Shaping a nanobody against a UspA domain protein

The target is a UspA domain protein from Thermodesulfobacteriota, and the sequence used here may be just one of its domains. The binding site spans a glutamate-bearing strand, neighbouring helices and a loop.

Target sequence: MDTINMKMLVAFDGSENSFKAINYVGGVARNCAGCEIVLLYVERLPDKDLFSDDKSWKDQCEKNEHDITIKLTEARKKLVSMGVSEEEVEVEYFASCKSPFHETDVCSTGRSIGMDILRLREEGGYGTIVIGRRGVSKAEEFLFGSVSTKVVQSAVDCTVWVVS

Starting nanobody: QVQLVESGGGLVQAGGSLRLSCAASRPRLVAPGVAWFRRAPGKEREFVAAINLIEGTTYYADSVKGRFTISRDHAKNTVSLQMNSLRPEDTAVYYCAITFGFTGDFGPERFDYWGQGTRVTVSA

This is the structural model for those sequences.
Amino acid sequence: MDTINMKMLVAFDGSENSFKAINYVGGVARNCAGCEIVLLYVERLPDKDLFSDDKSWKDQCEKNEHDITIKLTEARKKLVSMGVSEEEVEVEYFASCKSPFHETDVCSTGRSIGMDILRLREEGGYGTIVIGRRGVSKAEEFLFGSVSTKVVQSAVDCTVWVVS
Amino acid sequence: QVQLVESGGGLVQAGGSLRLSCAASRPRLVAPGVAWFRRAPGKEREFVAAINLIEGTTYYADSVKGRFTISRDHAKNTVSLQMNSLRPEDTAVYYCAITFGFTGDFGPERFDYWGQGTRVTVSA
């Protein structure tokens, strides 16, 4: 009998609050056989105007991807170390449509990370979205709006966990 | 649930080249370790090459060093195996595999997902 969708989409940006969300998920999911977890990073490219040329901008894009991949891998290892089955935790990177490196039909337009998360939740059939209350910095949240606010306001047919 | 699809196999004469590619059914999936294995008729799977996608480090079985090159196509999020100077003993079904726990131990049991394989035949 299948009564609850135990598939969780965990938004992750490498911030302290993202790691708090990981801790919460691990604490809950370790007692949940069959809980599938996907850690999701939605790419936001650095502002090209801050760079002297395309090469330096591309180098930074590549470095950013490398750095977040390390943190995503660390987050996955953390969940496994807390008792979540290794086969039930996967990591996804949702590239920007303007990425200098990624070719994909489905990508982030950069308009709203919250809407990207909601779209991926629907496409993947997740029953739960997990997000941190605040992203990488207060300055970034001020400039780009709250991802958690957007998700909570617009989510349908799923549960949203906001971890502060 | 991840499905891996190999491509690029075929028939080639000794001394020739082939390029194998491995793509995941979930293109957004991040897997830090990718390897190629092969199985000749009547033999066990043997390690061919691996790449750590985080560090960029590559590893090769002694039998293929200098002839095979494993690399990542960052744009398509695929991993390729360039096989040069092929020999009849390279004839096998080649499998790609991924692991989330890359440790430098290339036993088949260390890998979490496997492809269906692509056949490479090297004629004398």
């Amino acid at each position: 009998m299948d009564t609850i969708n135990m598939k969780m989409l965990v938004a992750f940006d490498g911030s302290e609050n993202s790691f708090k969300a990981i801790n919460y998920v691990g604490g809950v999911a370790r007692n949940c056989a069959g809980c599938e977890i996907v850690l999701l990073y939605v790419e936001r490219l650095p502002d090209k105007d801050l760079f002297s040329d395309d090469k330096s901008w591309k180098d930074q894009c590549e470095k950013n991807e490398h750095d977040i991949t390390i943190k995503l891998t660390e987050a996955r290892k953390k969940l496994v170390s807390m008792g979540v089955s290794e086969e039930e935790v996967e990591v996804e990177y949702f590239a920007s449509c303007k990425s200098p490196f990624h070719e994909t039909d489905v990508c982030s337009t950069g308009r709203s990370i919250g809407m990207d998360i909601l779209r991926l939740r629907e496409e993947g059939g997740y029953g739960t979205i997990v997000i941190g209350r605040r992203g990488v910095s207060k300055a970034e949240e001020f400039l780009f709006g709250s991802v958690s606010t957007k998700v909570v306001q617009s989510a349908v047919d799923c549960t949203v966990w906001v971890v502060s | 649930q991840v499905q891996l699809v190999e491509s690029g196999g075929g028939l080639v004469q000794a001394g020739g080249s082939l390029r194998l590619s491995c793509a995941a059914s979930r293109p957004r999936l991040v897997a830090p370790g990718v390897a190629w294995f092969r199985r000749a008729p009547g033999k066990e799977r043997e390690f061919v090459a691996a790449i750590n996608l985080i560090e960029g480090t590559t590893y090769y079985a002694d039998s293929v060093k200098g002839r095979f090159t494993i690399s990542r196509d960052h744009a398509k999020n695929t991993v390729s195996l360039q096989m040069n100077s092929l020999r009849p003993e390279d004839t096998a079904v080649y499998y790609c595999a991924i692991t989330f726990g890359f440790t430098g131990d290339f036993g088949p049991e260390r890998f979490d997902y496997w492809g269906q394989g692509t056949r490479v035949t090297v004629s004398a």

Every structure and binding effect here is a computer prediction, not a measurement. Residues are numbered sequentially along each chain, without an antibody numbering scheme.

At the start, the nanobody's first binding loop, CDR1, lies along the target strand from Glu90 to Phe94. CDR2 and CDR3 reach the helices, and the framework meets the target loop at Phe101 to Glu103. Each step alters the running best and is compared with it.

Problem: What happens on changing arginine 26 to glutamate and phenylalanine 100 to aspartate? In CDR1, Arg26 forms salt bridges with target Glu90 and Glu92, while Phe100 in CDR3 rests against target Arg76.

Solution: The variant scores far below the start, with no reliable binding arrangement. Repulsion between acids and lost aromatic packing are both plausible causes.

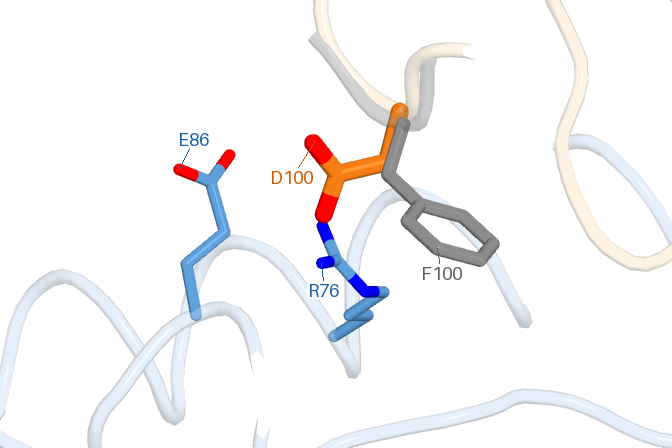
Phenylalanine 100 to aspartate, with the old side chain gray, the new one orange, and target Arg76 and Glu86 blue. Here and below, any dashes link polar atoms that lie close in one sampled model; the discussion ignores those that don't recur across predictions.

Problem: What about arginine 28 to glutamate with leucine 29 to phenylalanine, both in CDR1? Arg28 lies along target Glu92, Tyr93 and Phe94, pairing its charge with Glu92 and its backbone with Tyr93. Leu29 touches target Glu90.

Solution: This pair underperforms heavily in silico, and its placement is uncertain. An acid facing target Glu92 may be unfavorable, though the bulkier ring could also contribute.

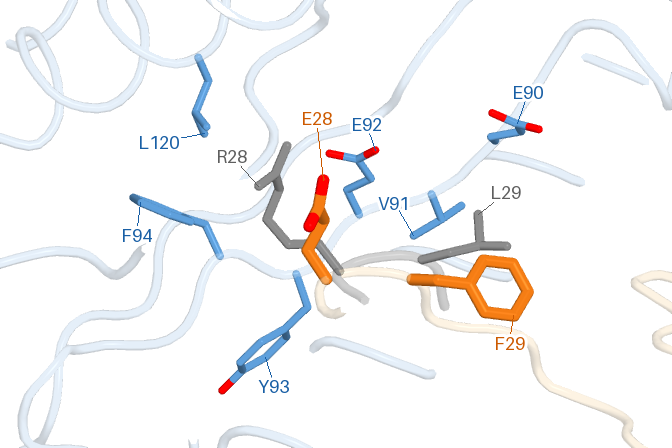
Arginine 28 to glutamate and leucine 29 to phenylalanine, beside target Glu90 through Phe94.

Problem: How do arginine 26 to serine and glycine 101 to alanine fare? Arg26 pairs with the two target glutamates, while Gly101 in CDR3 has no lasting partner.

Solution: They score below the start. With no dependable model of the complex, contacts cannot tell us which change matters.

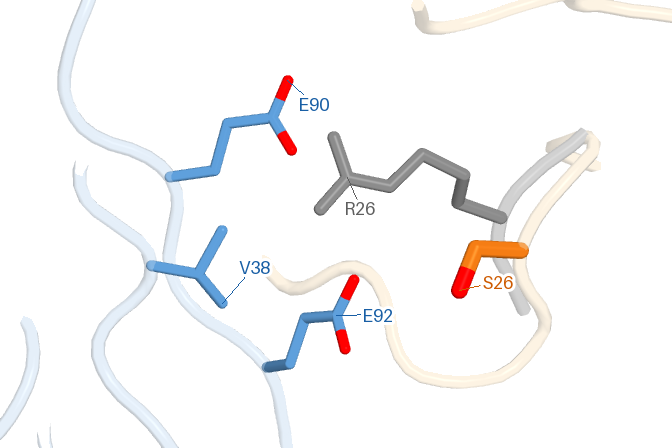
Arginine 26 to serine, near target Glu90 and Glu92.

Problem: What follows from leucine 29 to phenylalanine plus isoleucine 54 to histidine? Leu29 meets target Glu90. Ile54, in CDR2, sits against Thr69 and Ile70 on a target helix and makes a backbone hydrogen bond to His66.

Solution: The design falls far below the start and finds no convincing fit. Either ring may be awkward where a branched side chain sat.

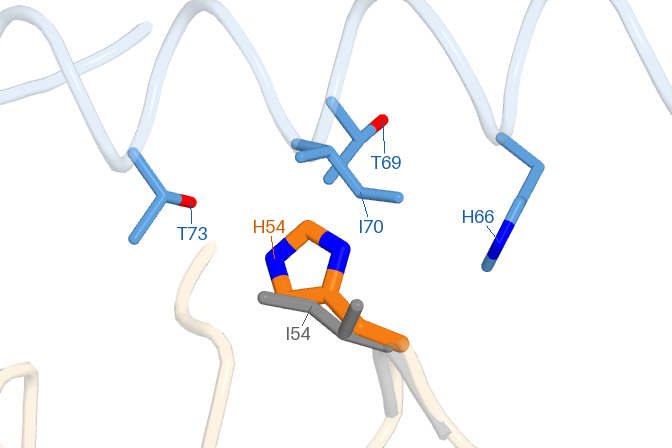
Isoleucine 54 to histidine, beside target His66, Thr69 and Ile70.

Problem: What if a step combines arginine 26 to leucine with tyrosine 113 to phenylalanine? Arg26 bridges to target Glu90 and Glu92, and Tyr113 in CDR3 hydrogen-bonds to Glu90.

Solution: It underperforms by a wide margin in silico, leaving the interface unresolved. Removing two polar partners of target Glu90 at once may be the cost.

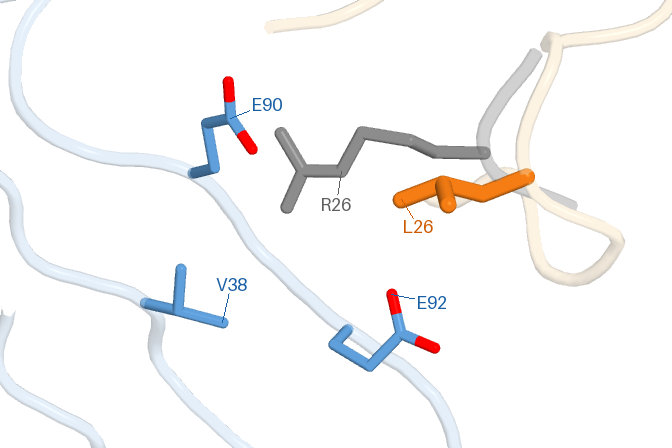
Arginine 26 to leucine, with target Val38, Glu90 and Glu92.

Problem: How about arginine 26 to lysine, glycine 101 to aspartate and phenylalanine 106 to leucine? Of these, only Arg26 steadily touches the target, through its two salt bridges.

Solution: The trio scores above the start and becomes the running best. Lys26 keeps the bridge to target Glu90, Asp101 gains one to target Lys77, and Leu106 in CDR3 has no steady contact. Arg28 stops packing against target Tyr93. The new charge pair is a likely contributor, but it is not tested alone.

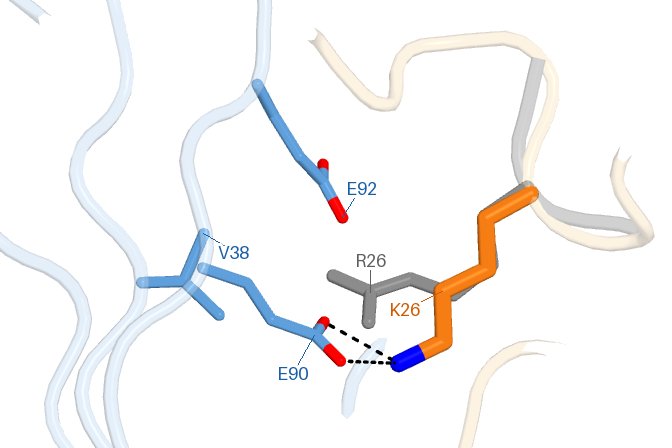
Arginine 26 to lysine, near target Glu90 and Glu92.

Problem: What comes of lysine 26 to arginine, valine 30 to isoleucine and proline 108 to alanine? Lys26 pairs with target Glu90. Val30, in CDR1, lies against target Val91, Glu92 and Tyr93, sharing a backbone hydrogen bond with Val91. Pro108 in CDR3 has no regular contact.

Solution: The result scores far below the running best, with no trustworthy contacts to explain it. Losing proline might loosen CDR3, but the three effects cannot be separated.

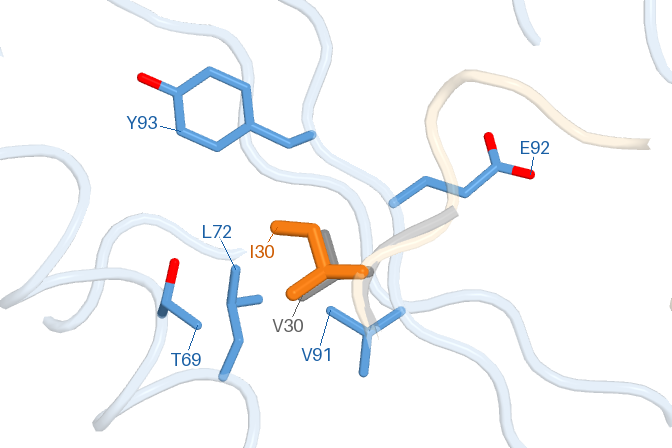
Valine 30 to isoleucine, among target Thr69, Val91 and Tyr93.

Problem: What does leucine 29 to arginine do alone? Leu29 leans on target Glu90.

Solution: It underperforms sharply in silico, and no clear complex emerges. A nearby acid does not guarantee a useful salt bridge, and leucine may instead help shape CDR1.

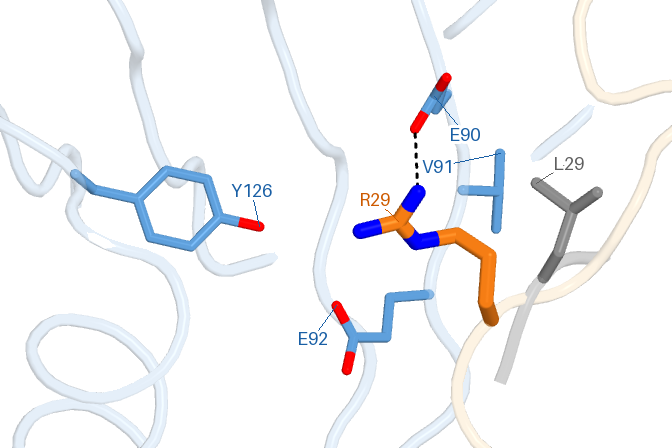
Leucine 29 to arginine, beside target Glu90, Val91 and Glu92.

Problem: What about arginine 28 to serine, leucine 29 to arginine and valine 30 to phenylalanine together? The original three line the target strand, contacting Glu90 through Phe94.

Solution: This variant scores far below the running best and cannot be placed reliably. It includes the arginine that fares poorly alone, and the other changes may further disturb the strand pairing.

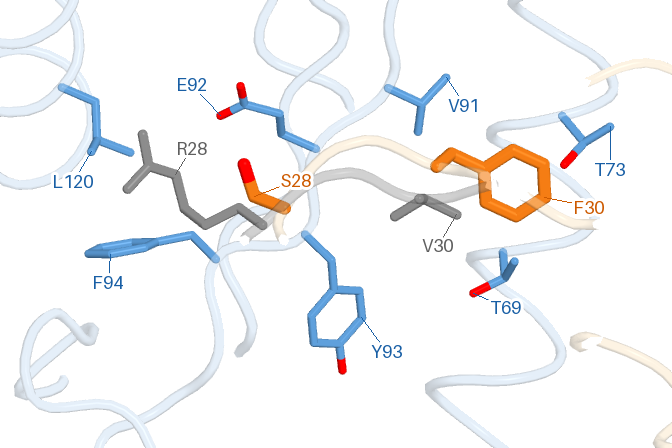
Valine 30 to phenylalanine and arginine 28 to serine, with target Thr69 and Val91 through Phe94.

Problem: How does leucine 29 to threonine combine with valine 30 to isoleucine? Leu29 touches target Glu90, and Val30 covers target Val91 through Tyr93.

Solution: The combination scores far below the running best, without a settled interface. Another poor result on replacing Leu29 suggests that it matters, although this step does not isolate it.

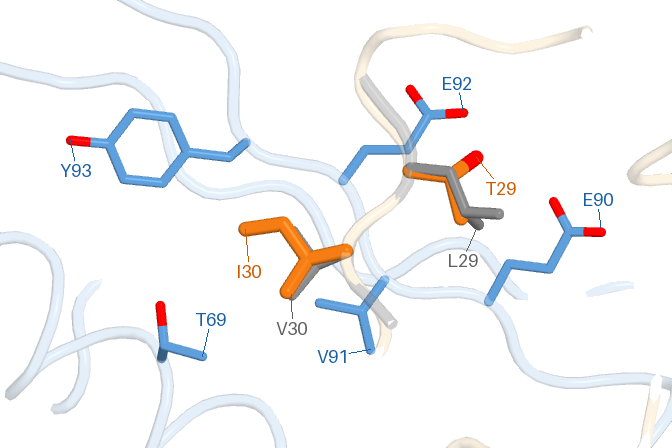
Valine 30 to isoleucine and leucine 29 to threonine, with target Thr69 and Glu90 through Tyr93.

Problem: What is the effect of phenylalanine 100 to glutamate? The ring lies against target Arg76.

Solution: The change greatly underperforms in silico and yields no credible arrangement. Together with the earlier aspartate, it suggests that this spot prefers a broad nonpolar surface to an opposite charge.

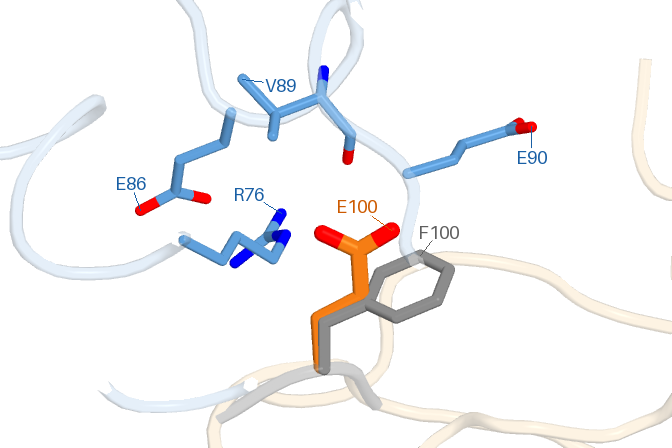
Phenylalanine 100 to glutamate, near target Arg76, Glu86 and Glu90.

Problem: And isoleucine 54 to asparagine? In the running best, Ile54 nestles against target His66, Thr69 and Ile70.

Solution: It scores below the running best, and its contacts are uncertain. Asparagine, like histidine, is more polar than isoleucine and probably suits this helix patch less well.

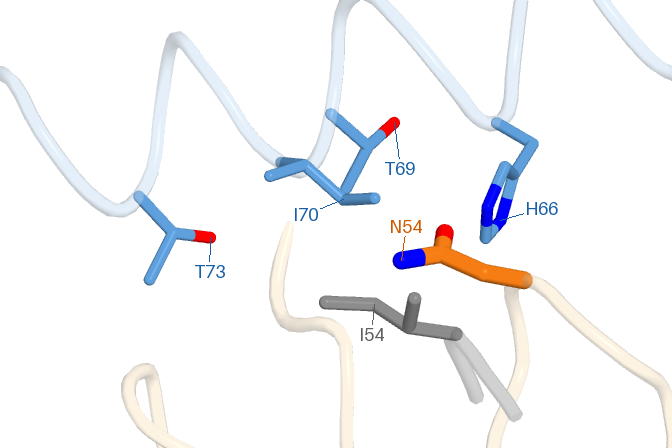
Isoleucine 54 to asparagine, beside target His66, Thr69 and Ile70.

Problem: Where does aspartate 112 to threonine lead? Asp112, in CDR3, sits close to target Glu86.

Solution: It outperforms the running best in silico and is carried forward. Thr112 only grazes target Glu86 and Glu87, so the gain probably comes from relieving repulsion between negative charges.

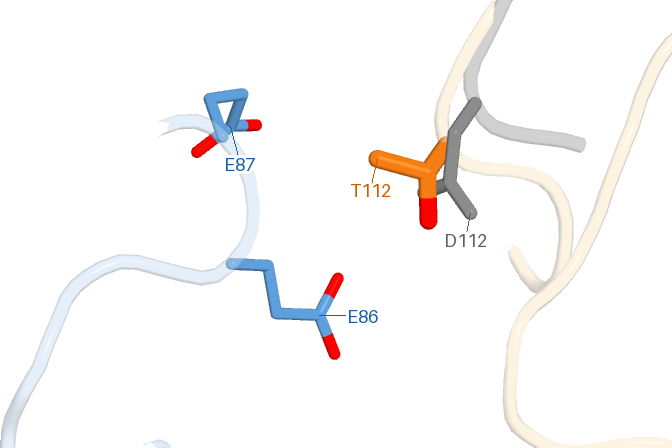
Aspartate 112 to threonine, next to target Glu86 and Glu87.

Problem: How does arginine 28 to tryptophan fare? Here Arg28 contacts target Glu92, Tyr93 and Phe94, with its salt bridge and backbone hydrogen bond in place.

Solution: Tryptophan scores far below the running best, with no well-defined complex. Like glutamate and serine, it lacks arginine's positive charge and flexible reach, which seem to suit target Glu92.

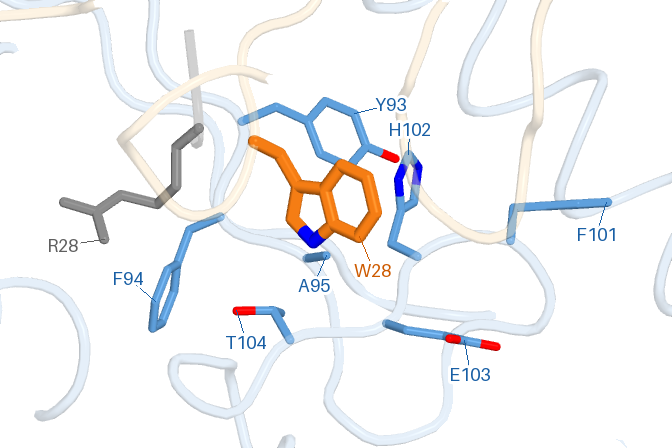
Arginine 28 to tryptophan, with target Tyr93, Phe94 and Phe101 through Thr104.

Problem: What results from lysine 26 to asparagine with valine 30 to isoleucine? Lys26 touches and salt-bridges target Glu90, while Val30 lies along target Val91 through Tyr93.

Solution: The pair scores above the running best and replaces it. Asn26 hydrogen-bonds to target Glu92. Ile30 keeps the backbone bond to target Val91 and reaches Glu65 and Thr69 on the helix. Elsewhere, binder Val2 gains a backbone hydrogen bond to target Glu90, binder Arg72 bridges to target Glu65, and Phe100 meets target Val91, while Leu29 leaves Glu90. Fuller packing may help, but isoleucine also appears in two poor variants, so credit belongs to the pair.

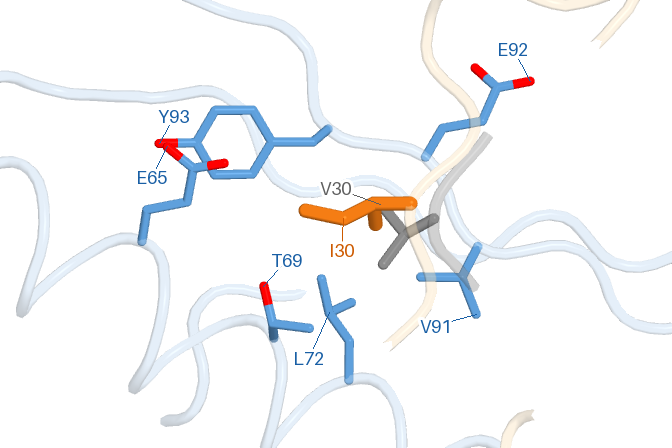
Valine 30 to isoleucine, among target Glu65, Thr69, Val91 and Tyr93.

The overall best carries Asn26, Ile30, Asp101, Leu106 and Thr112. It scores far above the start and has a confidently predicted interface.

Final nanobody: QVQLVESGGGLVQAGGSLRLSCAASNPRLIAPGVAWFRRAPGKEREFVAAINLIEGTTYYADSVKGRFTISRDHAKNTVSLQMNSLRPEDTAVYYCAITFDFTGDLGPERFTYWGQGTRVTVSA

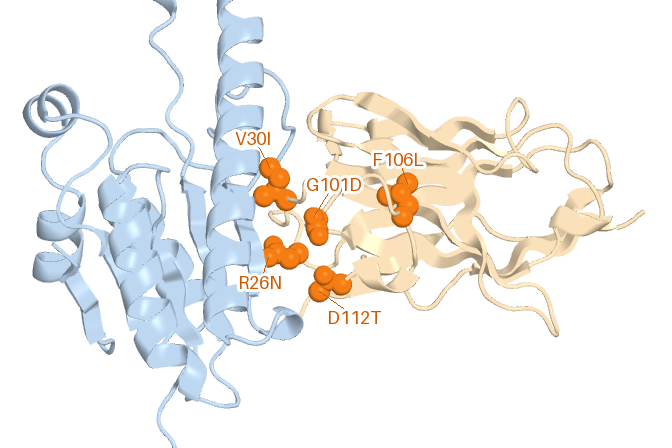
The final complex, with the target pale blue, the binder pale orange and side chains that differ from the start as orange spheres.

The predictions favor a binder whose CDR1 pairs backbone to backbone with the target strand, with arginine at 28, leucine at 29 and a branched nonpolar residue at 30. Position 26 can do without a positive charge when asparagine there accompanies Ile30. Against the helices, they favor isoleucine at 54, phenylalanine at 100, neutral threonine at 112 and, more tentatively, aspartate at 101 facing target Lys77. Binder Tyr113 and framework Val2, Arg72, His74 and Ala75 complete the modelled interface. They argue against acids facing the target's glutamates, polar replacements at 54 or 100, and giving up Arg28 or Leu29.